The antibody Fv covered a patch of strands and adjoining loops on a bacterial EfeO-type cupredoxin-like domain-containing protein. This surface mixed acidic and basic side chains with tyrosines and small nonpolar residues.

Target sequence: MRNRFLPLFAALAIVGNVHAATPEAALAIKNHQFEPSELRVPAGQRIKLVVHNQDNTAEEFESHKMNREKVIPGGAKATIYIGPLKPGRYEFFGEYNEATAKGVVIAE

Starting design: VH: QVQLVQSGAEVKKPGSSVKVSCKASGYIFAYFRLSWVRQAPGQGLEYLGYIDPEDGSANYNDKFKGRVTITADKSTSTAYMELSSLRSEDTAVYYCARLGSGDTERQRVVWGQGTMVTVSS VL: DVVMTQSPLSLPVTLGQPASISCRSSQSLQNSDGTNFLYWFQQRPGQSPRRLIYKGSNRDSGVPDRFSGSGSGTDFTLKISRVEAEDVGVYYCMQKLGILITFGQGTKLEIK

Predicted starting complex, target first:
Amino acid sequence: MRNRFLPLFAALAIVGNVHAATPEAALAIKNHQFEPSELRVPAGQRIKLVVHNQDNTAEEFESHKMNREKVIPGGAKATIYIGPLKPGRYEFFGEYNEATAKGVVIAE
Amino acid sequence: QVQLVQSGAEVKKPGSSVKVSCKASGYIFAYFRLSWVRQAPGQGLEYLGYIDPEDGSANYNDKFKGRVTITADKSTSTAYMELSSLRSEDTAVYYCARLGSGDTERQRVVWGQGTMVTVSS
Amino acid sequence: DVVMTQSPLSLPVTLGQPASISCRSSQSLQNSDGTNFLYWFQQRPGQSPRRLIYKGSNRDSGVPDRFSGSGSGTDFTLKISRVEAEDVGVYYCMQKLGILITFGQGTKLEIK
Repeated sequence: MRNRFLPLFAALAIVGNVHAATPEAALAIKNHQFEPSELRVPAGQRIKLVVHNQDNTAEEFESHKMNREKVIPGGAKATIYIGPLKPGRYEFFGEYNEATAKGVVIAE
Repeated sequence: QVQLVQSGAEVKKPGSSVKVSCKASGYIFAYFRLSWVRQAPGQGLEYLGYIDPEDGSANYNDKFKGRVTITADKSTSTAYMELSSLRSEDTAVYYCARLGSGDTERQRVVWGQGTMVTVSS
Repeated sequence: DVVMTQSPLSLPVTLGQPASISCRSSQSLQNSDGTNFLYWFQQRPGQSPRRLIYKGSNRDSGVPDRFSGSGSGTDFTLKISRVEAEDVGVYYCMQKLGILITFGQGTKLEIK
């Protein structure tokens, strides 16, 4: 019997910490989709984005507005630093599955 | 006006190493993967690998694993490819390139001018 | 490893006649939404390669409309409807799906 474990709300359960540490956010890639597809992050700060590709094929995180691209092998995790971002919406997508793998970072 | 400018030609002896540089301008170096491709005289294109300059991570063609090292220096917007234990069959033109996959400005293909490396005794 | 196989490897063509180059991959380059991660390059003598076609069939800016790409999955074709003298060179297919890039062996086009 398999559980869904922590998934998305854990992605948003950003670890509070006592240092002036870089805020961290989590993404997963499952079935050629980003989960969650919407991330809220603090504006004006560098963000540590941890992406776990749970599919068995590679994917490429890509964002034109954030000027970032990163290939993530199937089954792998990657750390992607983004920002600091001005307040706004920053679309991202999976280059290899753009029709389904979509999301947005909202900096506020 | 994206440019990739490579270091000059090199003549090397077998068993030595070569380090080719690739200086980028006209774009934010850290944001784009940079690939290395070589072409032996009269032969086809052969992919060596790439680097993500933002975090320094690199991926290599298994054929060259153990002999090739790709690095980047963000402060100078320069990537390097080092090939060790050189053999005569490593004689080739070595290119750095952004090998984009679409039609937008940031997805364009840009090649360096190439660096001839000749390995002879 | 994705192996890319071109045919023919040598292609002599009469000026003004059509030319066709085949590229086969060892695994599908088509993703779930139908996009093909297959690219065509032209390398004129003494020059760096130039991309002609991206994602199977899309012509790059500045590429003459006599060039067209077709195919899907594992089988792709580059066509030149009327070969001109400036088309002399070596043509490569390239796959860019996954971690590493692979090129075909090249097809040398020459005017006979």

All structures and binding effects described here were predicted by computation and would need testing at the bench. Binder residues carry H: for the heavy chain or L: for the light chain, and target residues have no prefix. Numbering is sequential along each chain rather than by an antibody scheme. Each mutant was built on the current lead, initially the starting design, and compared with it.

## Mutant 1: H:R106Q and L:F37I

Together, H:R106Q and L:F37I were predicted to impair binding. In CDR-H3, H:Arg106 had formed a salt bridge with Glu62 and a hydrogen bond to His64, whereas the neutral glutamine rested against Asn67. In CDR-L1, L:Phe37 had lain against Glu95 and Tyr96, and the smaller isoleucine kept no lasting contact. Either loss could have outweighed a new salt bridge between L:Lys55 and Glu98. Neither edit was kept.

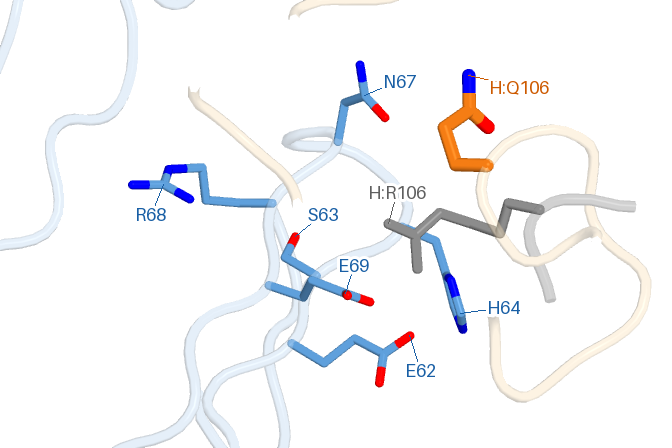
H:R106Q near Glu62, His64 and Asn67, with the old side chain in gray, the new one in orange and target residues in blue. Only one of the repeated predictions is pictured each time, with dashes for its possible hydrogen bonds; the text goes by what most predictions agree on, which may be fewer bonds.

## Mutant 2: H:Q107Y and L:I99E

The pair H:Q107Y and L:I99E left predicted binding about the same. H:Gln107 had only grazed the target, while tyrosine settled against Glu62, His64 and Glu69. In CDR-L3, glutamate largely gave up the nonpolar contact of L:Ile99 with Ala58 and Pro73. Elsewhere, H:Glu54 gained a salt bridge to Lys70, but those from H:Arg33 to Glu60 and H:Arg106 to Glu62 disappeared. Gains and losses may have cancelled, and the starting design remained the current lead.

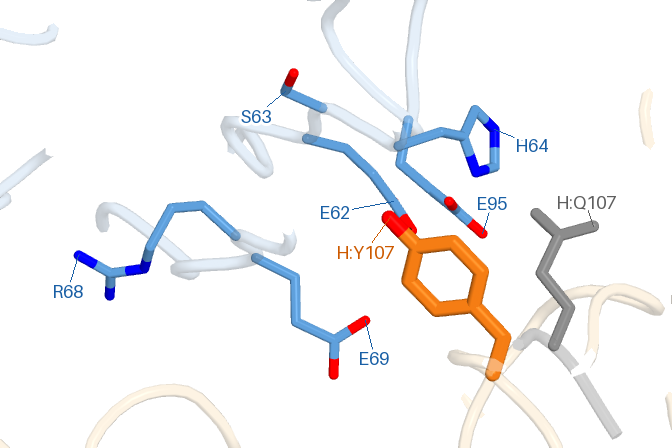
H:Q107Y with target residues Glu62, His64, Glu69 and Glu95.

## Mutant 3: H:G100S

H:G100S outperformed the starting design in silico and became the current lead. The glycine in CDR-H3 had made no stable contact, and serine only brushed Glu69. Farther away, H:Tyr50 came to rest on Val71 and H:Glu54 paired with Lys70, while H:Arg106 lost its salt bridge to Glu62. Direct contact explained little. Since serine is less flexible than glycine, it may have steadied the loop in a useful shape.

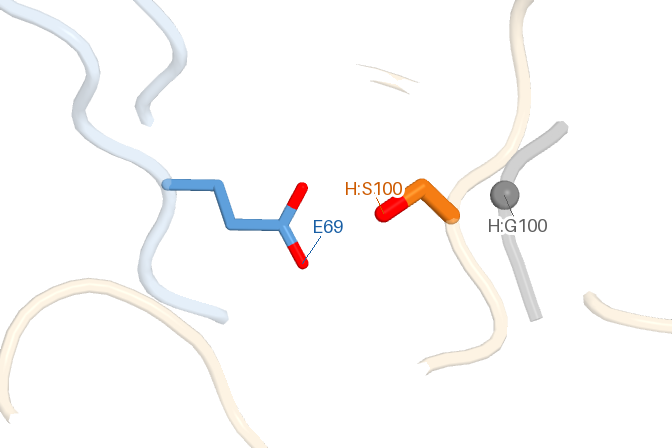
H:G100S beside target residue Glu69.

## Mutant 4: H:R33L and H:Q107N

The predicted effect of H:R33L with H:Q107N was negative. In CDR-H1, H:Arg33 had combined a salt bridge to Glu60, a hydrogen bond to Tyr96 and packing against Val71. Leucine preserved only the packing. H:Gln107 had hydrogen-bonded to Glu62 in the current lead, and the shorter asparagine bonded to His64 instead. H:Tyr50 also left Val71, while L:Lys96 took up Glu60. Losing the arginine's polar contacts was a plausible cause, though the edits were not separated. Both were dropped.

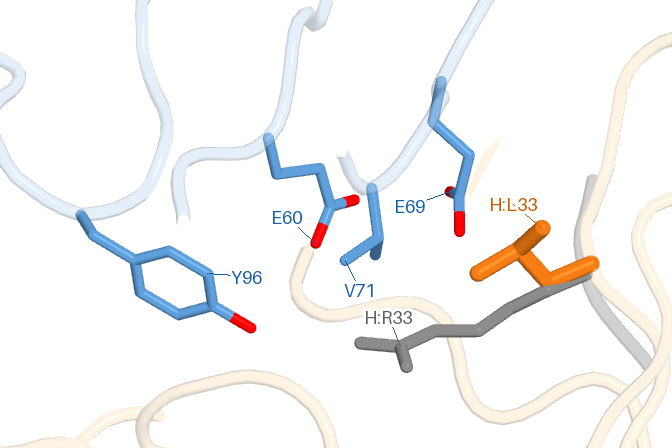
H:R33L among target residues Glu60, Val71 and Tyr96.

## Mutant 5: H:F32H and L:L97Y

With H:F32H and L:L97Y, the design was more likely to bind, by the model. H:Phe32 had leaned on Asn67 and Glu69. Histidine stayed against Glu69 and added a hydrogen bond to it, which a phenyl ring cannot offer. In CDR-L3, tyrosine lay against Tyr96 as leucine had, now with an aromatic surface. A backbone hydrogen bond between H:Tyr31 and Glu69 was lost. Either edit could have supplied the gain, and both entered the current lead.

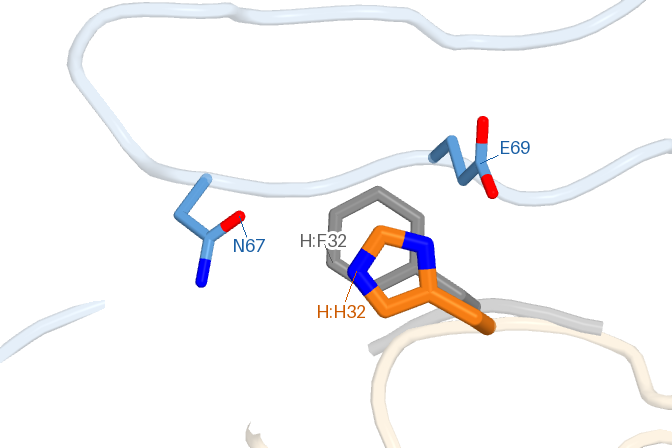
H:F32H with target residues Asn67 and Glu69.

## Mutant 6: L:N31L

L:N31L was predicted to impair binding severely and was discarded. L:Asn31 in CDR-L1 had hydrogen-bonded to the backbone of Tyr96. Leucine is similar in size but has no polar group for that bond, a likely reason for the decline. The mutant could not be placed reliably on the target, so its contacts were unknown.

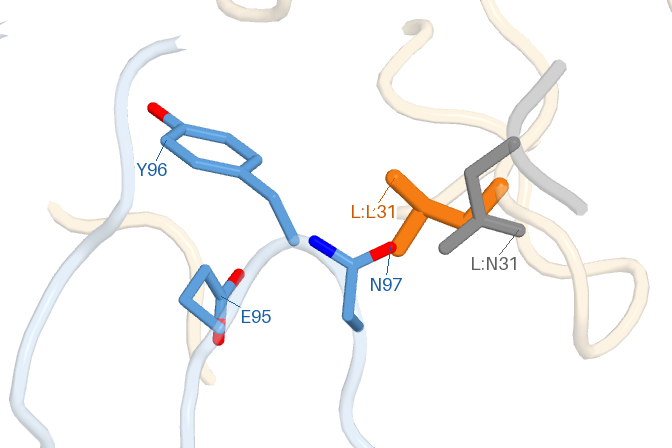
L:N31L laid onto the earlier design's pose, near target residues Glu95, Tyr96 and Asn97.

## Mutant 7: L:N31T

L:N31T underperformed in silico, though less sharply than leucine had. Threonine retained the hydrogen bond to the Tyr96 backbone and also pressed against that residue. However, L:Tyr97 lost its packing with Tyr96 and L:Ile99 left Val71, while new contacts included a hydrogen bond from H:Ser101 to Glu95. Keeping the backbone bond may have limited the damage, with the branched side chain perhaps unsettling nearby CDR-L3. Asparagine stayed.

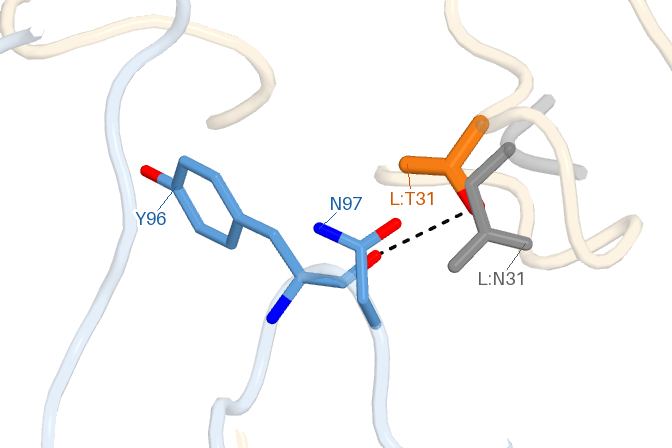
L:N31T beside target residues Tyr96 and Asn97.

## Mutant 8: H:E54D and L:Y97R

Combining H:E54D with L:Y97R had a strongly negative predicted effect. In CDR-H2, H:Glu54 had formed salt bridges with Arg68 and Lys70, lain along Lys70 and hydrogen-bonded to the Tyr81 backbone. Aspartate, one carbon shorter, kept only the salt bridges. Arginine in place of L:Tyr97 scarcely met Tyr96. Shorter reach, lost aromatic packing or both could have been responsible, and contacts gained elsewhere did not compensate. The current lead was unchanged.

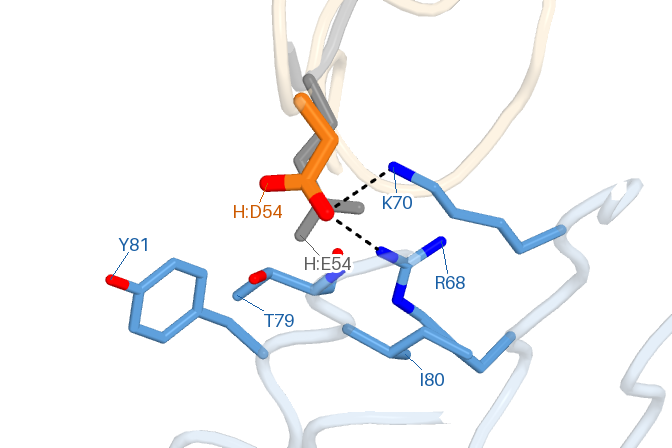
H:E54D with target residues Arg68, Lys70 and Tyr81.

## Mutant 9: H:E54L and L:N31T

The mutant carrying H:E54L and L:N31T was far less likely to bind, by the model, and was set aside. No dependable pose emerged. Leucine could not have reproduced the charge pairing of H:Glu54 with Arg68 and Lys70, or its bond to Tyr81, and the fate of the bond from L:31 to Tyr96 was unknown. Because L:N31T alone had cost less, removing the glutamate probably added to the harm.

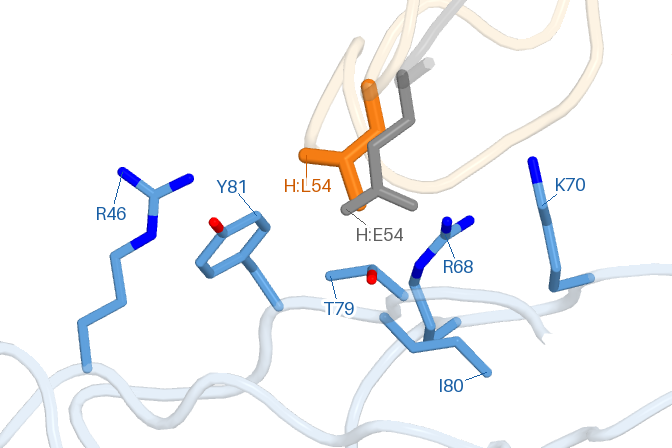
H:E54L near target residues Arg46, Arg68, Lys70 and Tyr81.

## Mutant 10: H:R33Y

H:R33Y underperformed by a wide margin in silico. Arginine had paired with Glu60 and rested on Val71, while the tyrosine mutant gave no trustworthy arrangement to inspect. Like leucine before it, tyrosine removed the positive charge facing Glu60, and its rigid ring may also have fitted poorly. H:Arg33 was retained.

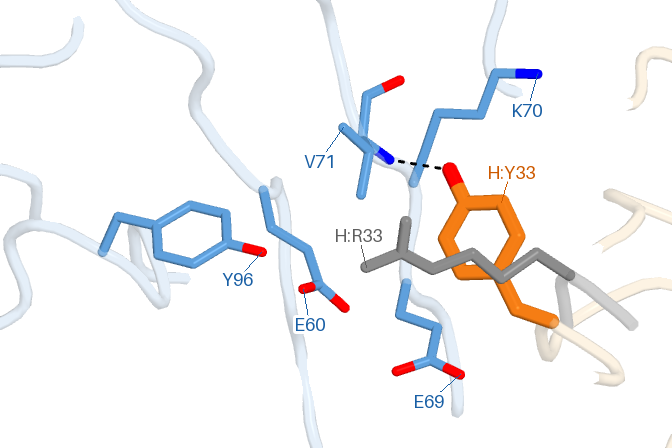
H:R33Y among target residues Glu60, Val71 and Tyr96.

## Mutant 11: H:S100H and L:F37G

H:S100H together with L:F37G was predicted to impair binding greatly. Histidine packed against Glu69, which serine had hardly reached, but glycine removed the ring that had covered Glu95 and Tyr96. Despite some new contacts, the links from H:His32 to Glu69 (hydrogen bond), L:Lys55 to Glu95 (salt bridge) and L:Tyr97 to Tyr96 (packing) were lost. As in mutant 1, removal of L:Phe37 was a suspect, although the new histidine might also have disturbed H:His32. Neither edit was carried forward.

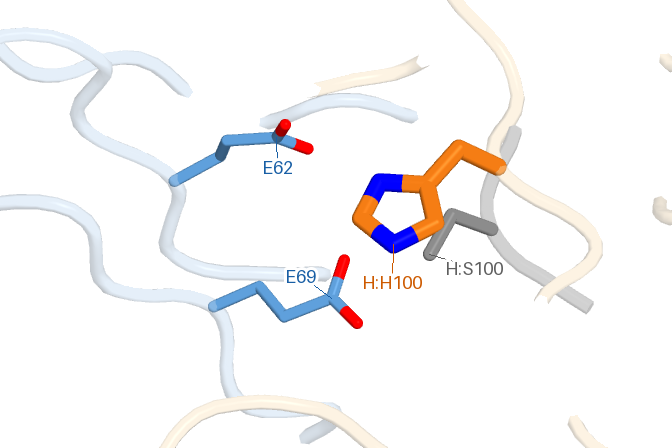
H:S100H with target residues Glu62 and Glu69.

## Mutant 12: H:D55A and H:G102S

H:D55A together with H:G102S was predicted to improve binding, and this mutant became the current lead. Alanine gave up the salt bridge from H:Asp55 to Lys70. Serine just skimmed Glu62 and His64, where glycine had made no persistent contact. These contacts did not explain the gain. Possibly H:Asp52 and H:Glu54 already satisfied Lys70, making another acid unnecessary, or the serine stiffened CDR-H3.

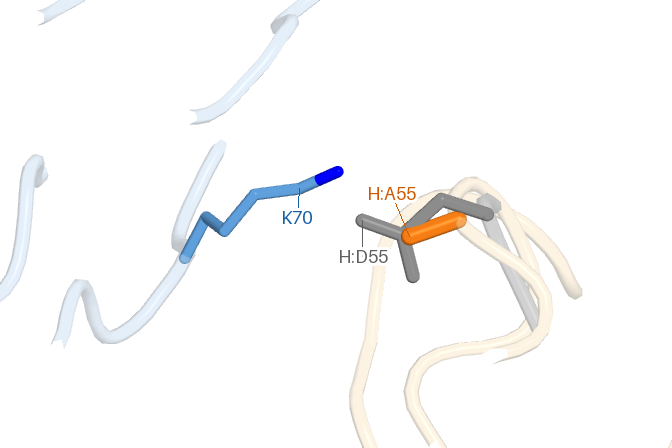
H:D55A beside target residue Lys70.

## Mutant 13: H:H32Q and L:N31F

For H:H32Q with L:N31F, the predicted effect was sharply negative. The edits replaced the histidine that bonded to and lay against Glu69, and the asparagine that bonded to the Tyr96 backbone. The modelled complex was too uncertain to reveal new contacts. The result echoed L:N31L, again suggesting that a nonpolar residue was unsuitable there, but a cost from H:H32Q could not be excluded. Both edits were dropped.

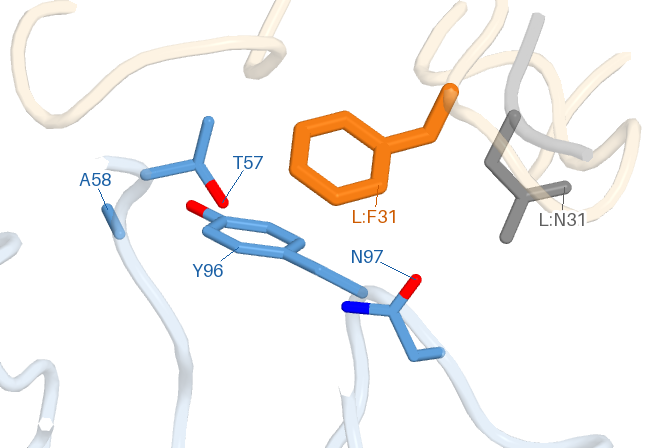
L:N31F near target residues Thr57, Ala58, Tyr96 and Asn97.

## Mutant 14: H:E54D and L:G98D

By the model, H:E54D plus L:G98D made binding much less likely. Aspartate at H:54 again kept the salt bridges to Arg68 and Lys70 but missed the Tyr81 backbone. L:Gly98 had hydrogen-bonded to Tyr96 through its own backbone, and its replacement made only glancing contact. L:Tyr97 also slipped off Tyr96, although L:Lys96 gained a backbone bond to it. Glycine may have allowed a loop shape that aspartate disfavored, but neither edit was tested alone. The current lead stood.

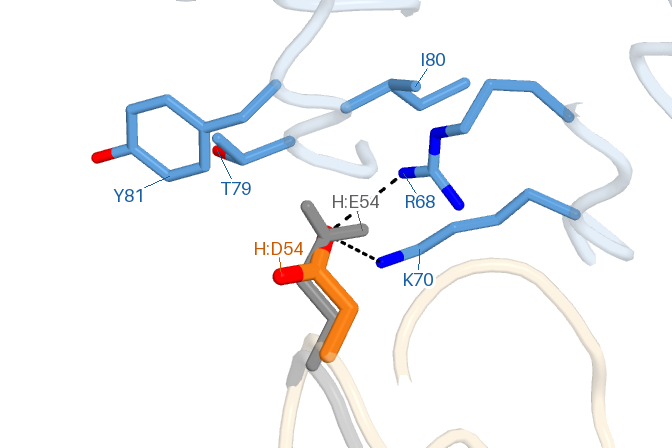
H:E54D alongside target residues Arg68, Lys70 and Tyr81.

## Mutant 15: H:E105P and H:R106Y

H:E105P with H:R106Y performed about level with the current lead in silico and was not adopted. Neither glutamate nor proline at H:105 engaged the target steadily. H:Arg106 by then only brushed His64 and Asn67, and tyrosine settled against Asn67 with no evident net benefit. This stretch of CDR-H3 appeared to contribute little in this background.

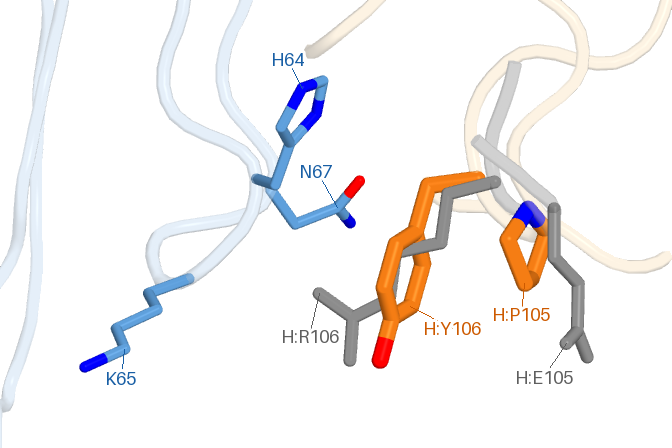
H:R106Y and H:E105P with target residues His64, Lys65 and Asn67.

## The design and its interface

The best design overall was mutant 12, which carried H:F32H, H:D55A, H:G100S, H:G102S and L:L97Y. It far outperformed the starting design in silico, and its interface was predicted with confidence.

Final design: VH: QVQLVQSGAEVKKPGSSVKVSCKASGYIFAYHRLSWVRQAPGQGLEYLGYIDPEAGSANYNDKFKGRVTITADKSTSTAYMELSSLRSEDTAVYYCARLSSSDTERQRVVWGQGTMVTVSS VL: DVVMTQSPLSLPVTLGQPASISCRSSQSLQNSDGTNFLYWFQQRPGQSPRRLIYKGSNRDSGVPDRFSGSGSGTDFTLKISRVEAEDVGVYYCMQKYGILITFGQGTKLEIK

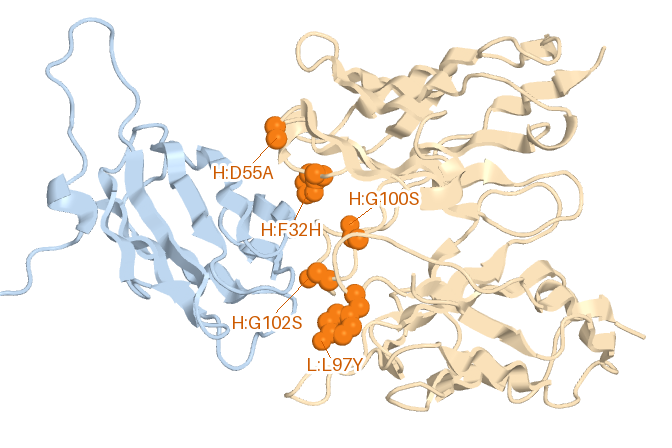
The whole final complex, with the target in pale blue, the binder in pale orange and side chains that differ from the start as orange spheres.

On the heavy chain, the predictions favored matched charges with enough reach: H:Arg33 opposite Glu60, H:Asp52 opposite Lys70, and H:Glu54 spanning Arg68, Lys70 and the Tyr81 backbone. The preferred design also set a polar ring, H:His32, against Glu69, with H:Tyr50 on Val71 and H:Gln107 bonded to Glu62. Serine was favored over glycine at H:100, while H:Ala55 and H:Ser102 were supported only as a pair.

On the light chain, the predictions favored a close fit around Tyr96 and its loop. L:Asn31 bonded to its backbone, L:Gly98 offered a backbone hydrogen bond, and the aromatic L:Phe37 and L:Tyr97 packed against it. L:Lys55 paired with Glu95, and the nonpolar L:Ile99 covered Ala58, Val71 and Pro73.

The clearest things to avoid, each tested alone, were leucine or threonine at L:31 and tyrosine at H:33. Paired edits also argued against shortening or neutralizing H:Glu54, shrinking L:Phe37, and placing charged residues at L:97 or L:98. Extra salt bridges did not reliably help, and the predictions favored keeping the charge pairs at Glu60, Arg68 and Lys70 together with the hydrogen bonds and aromatic packing around Tyr96.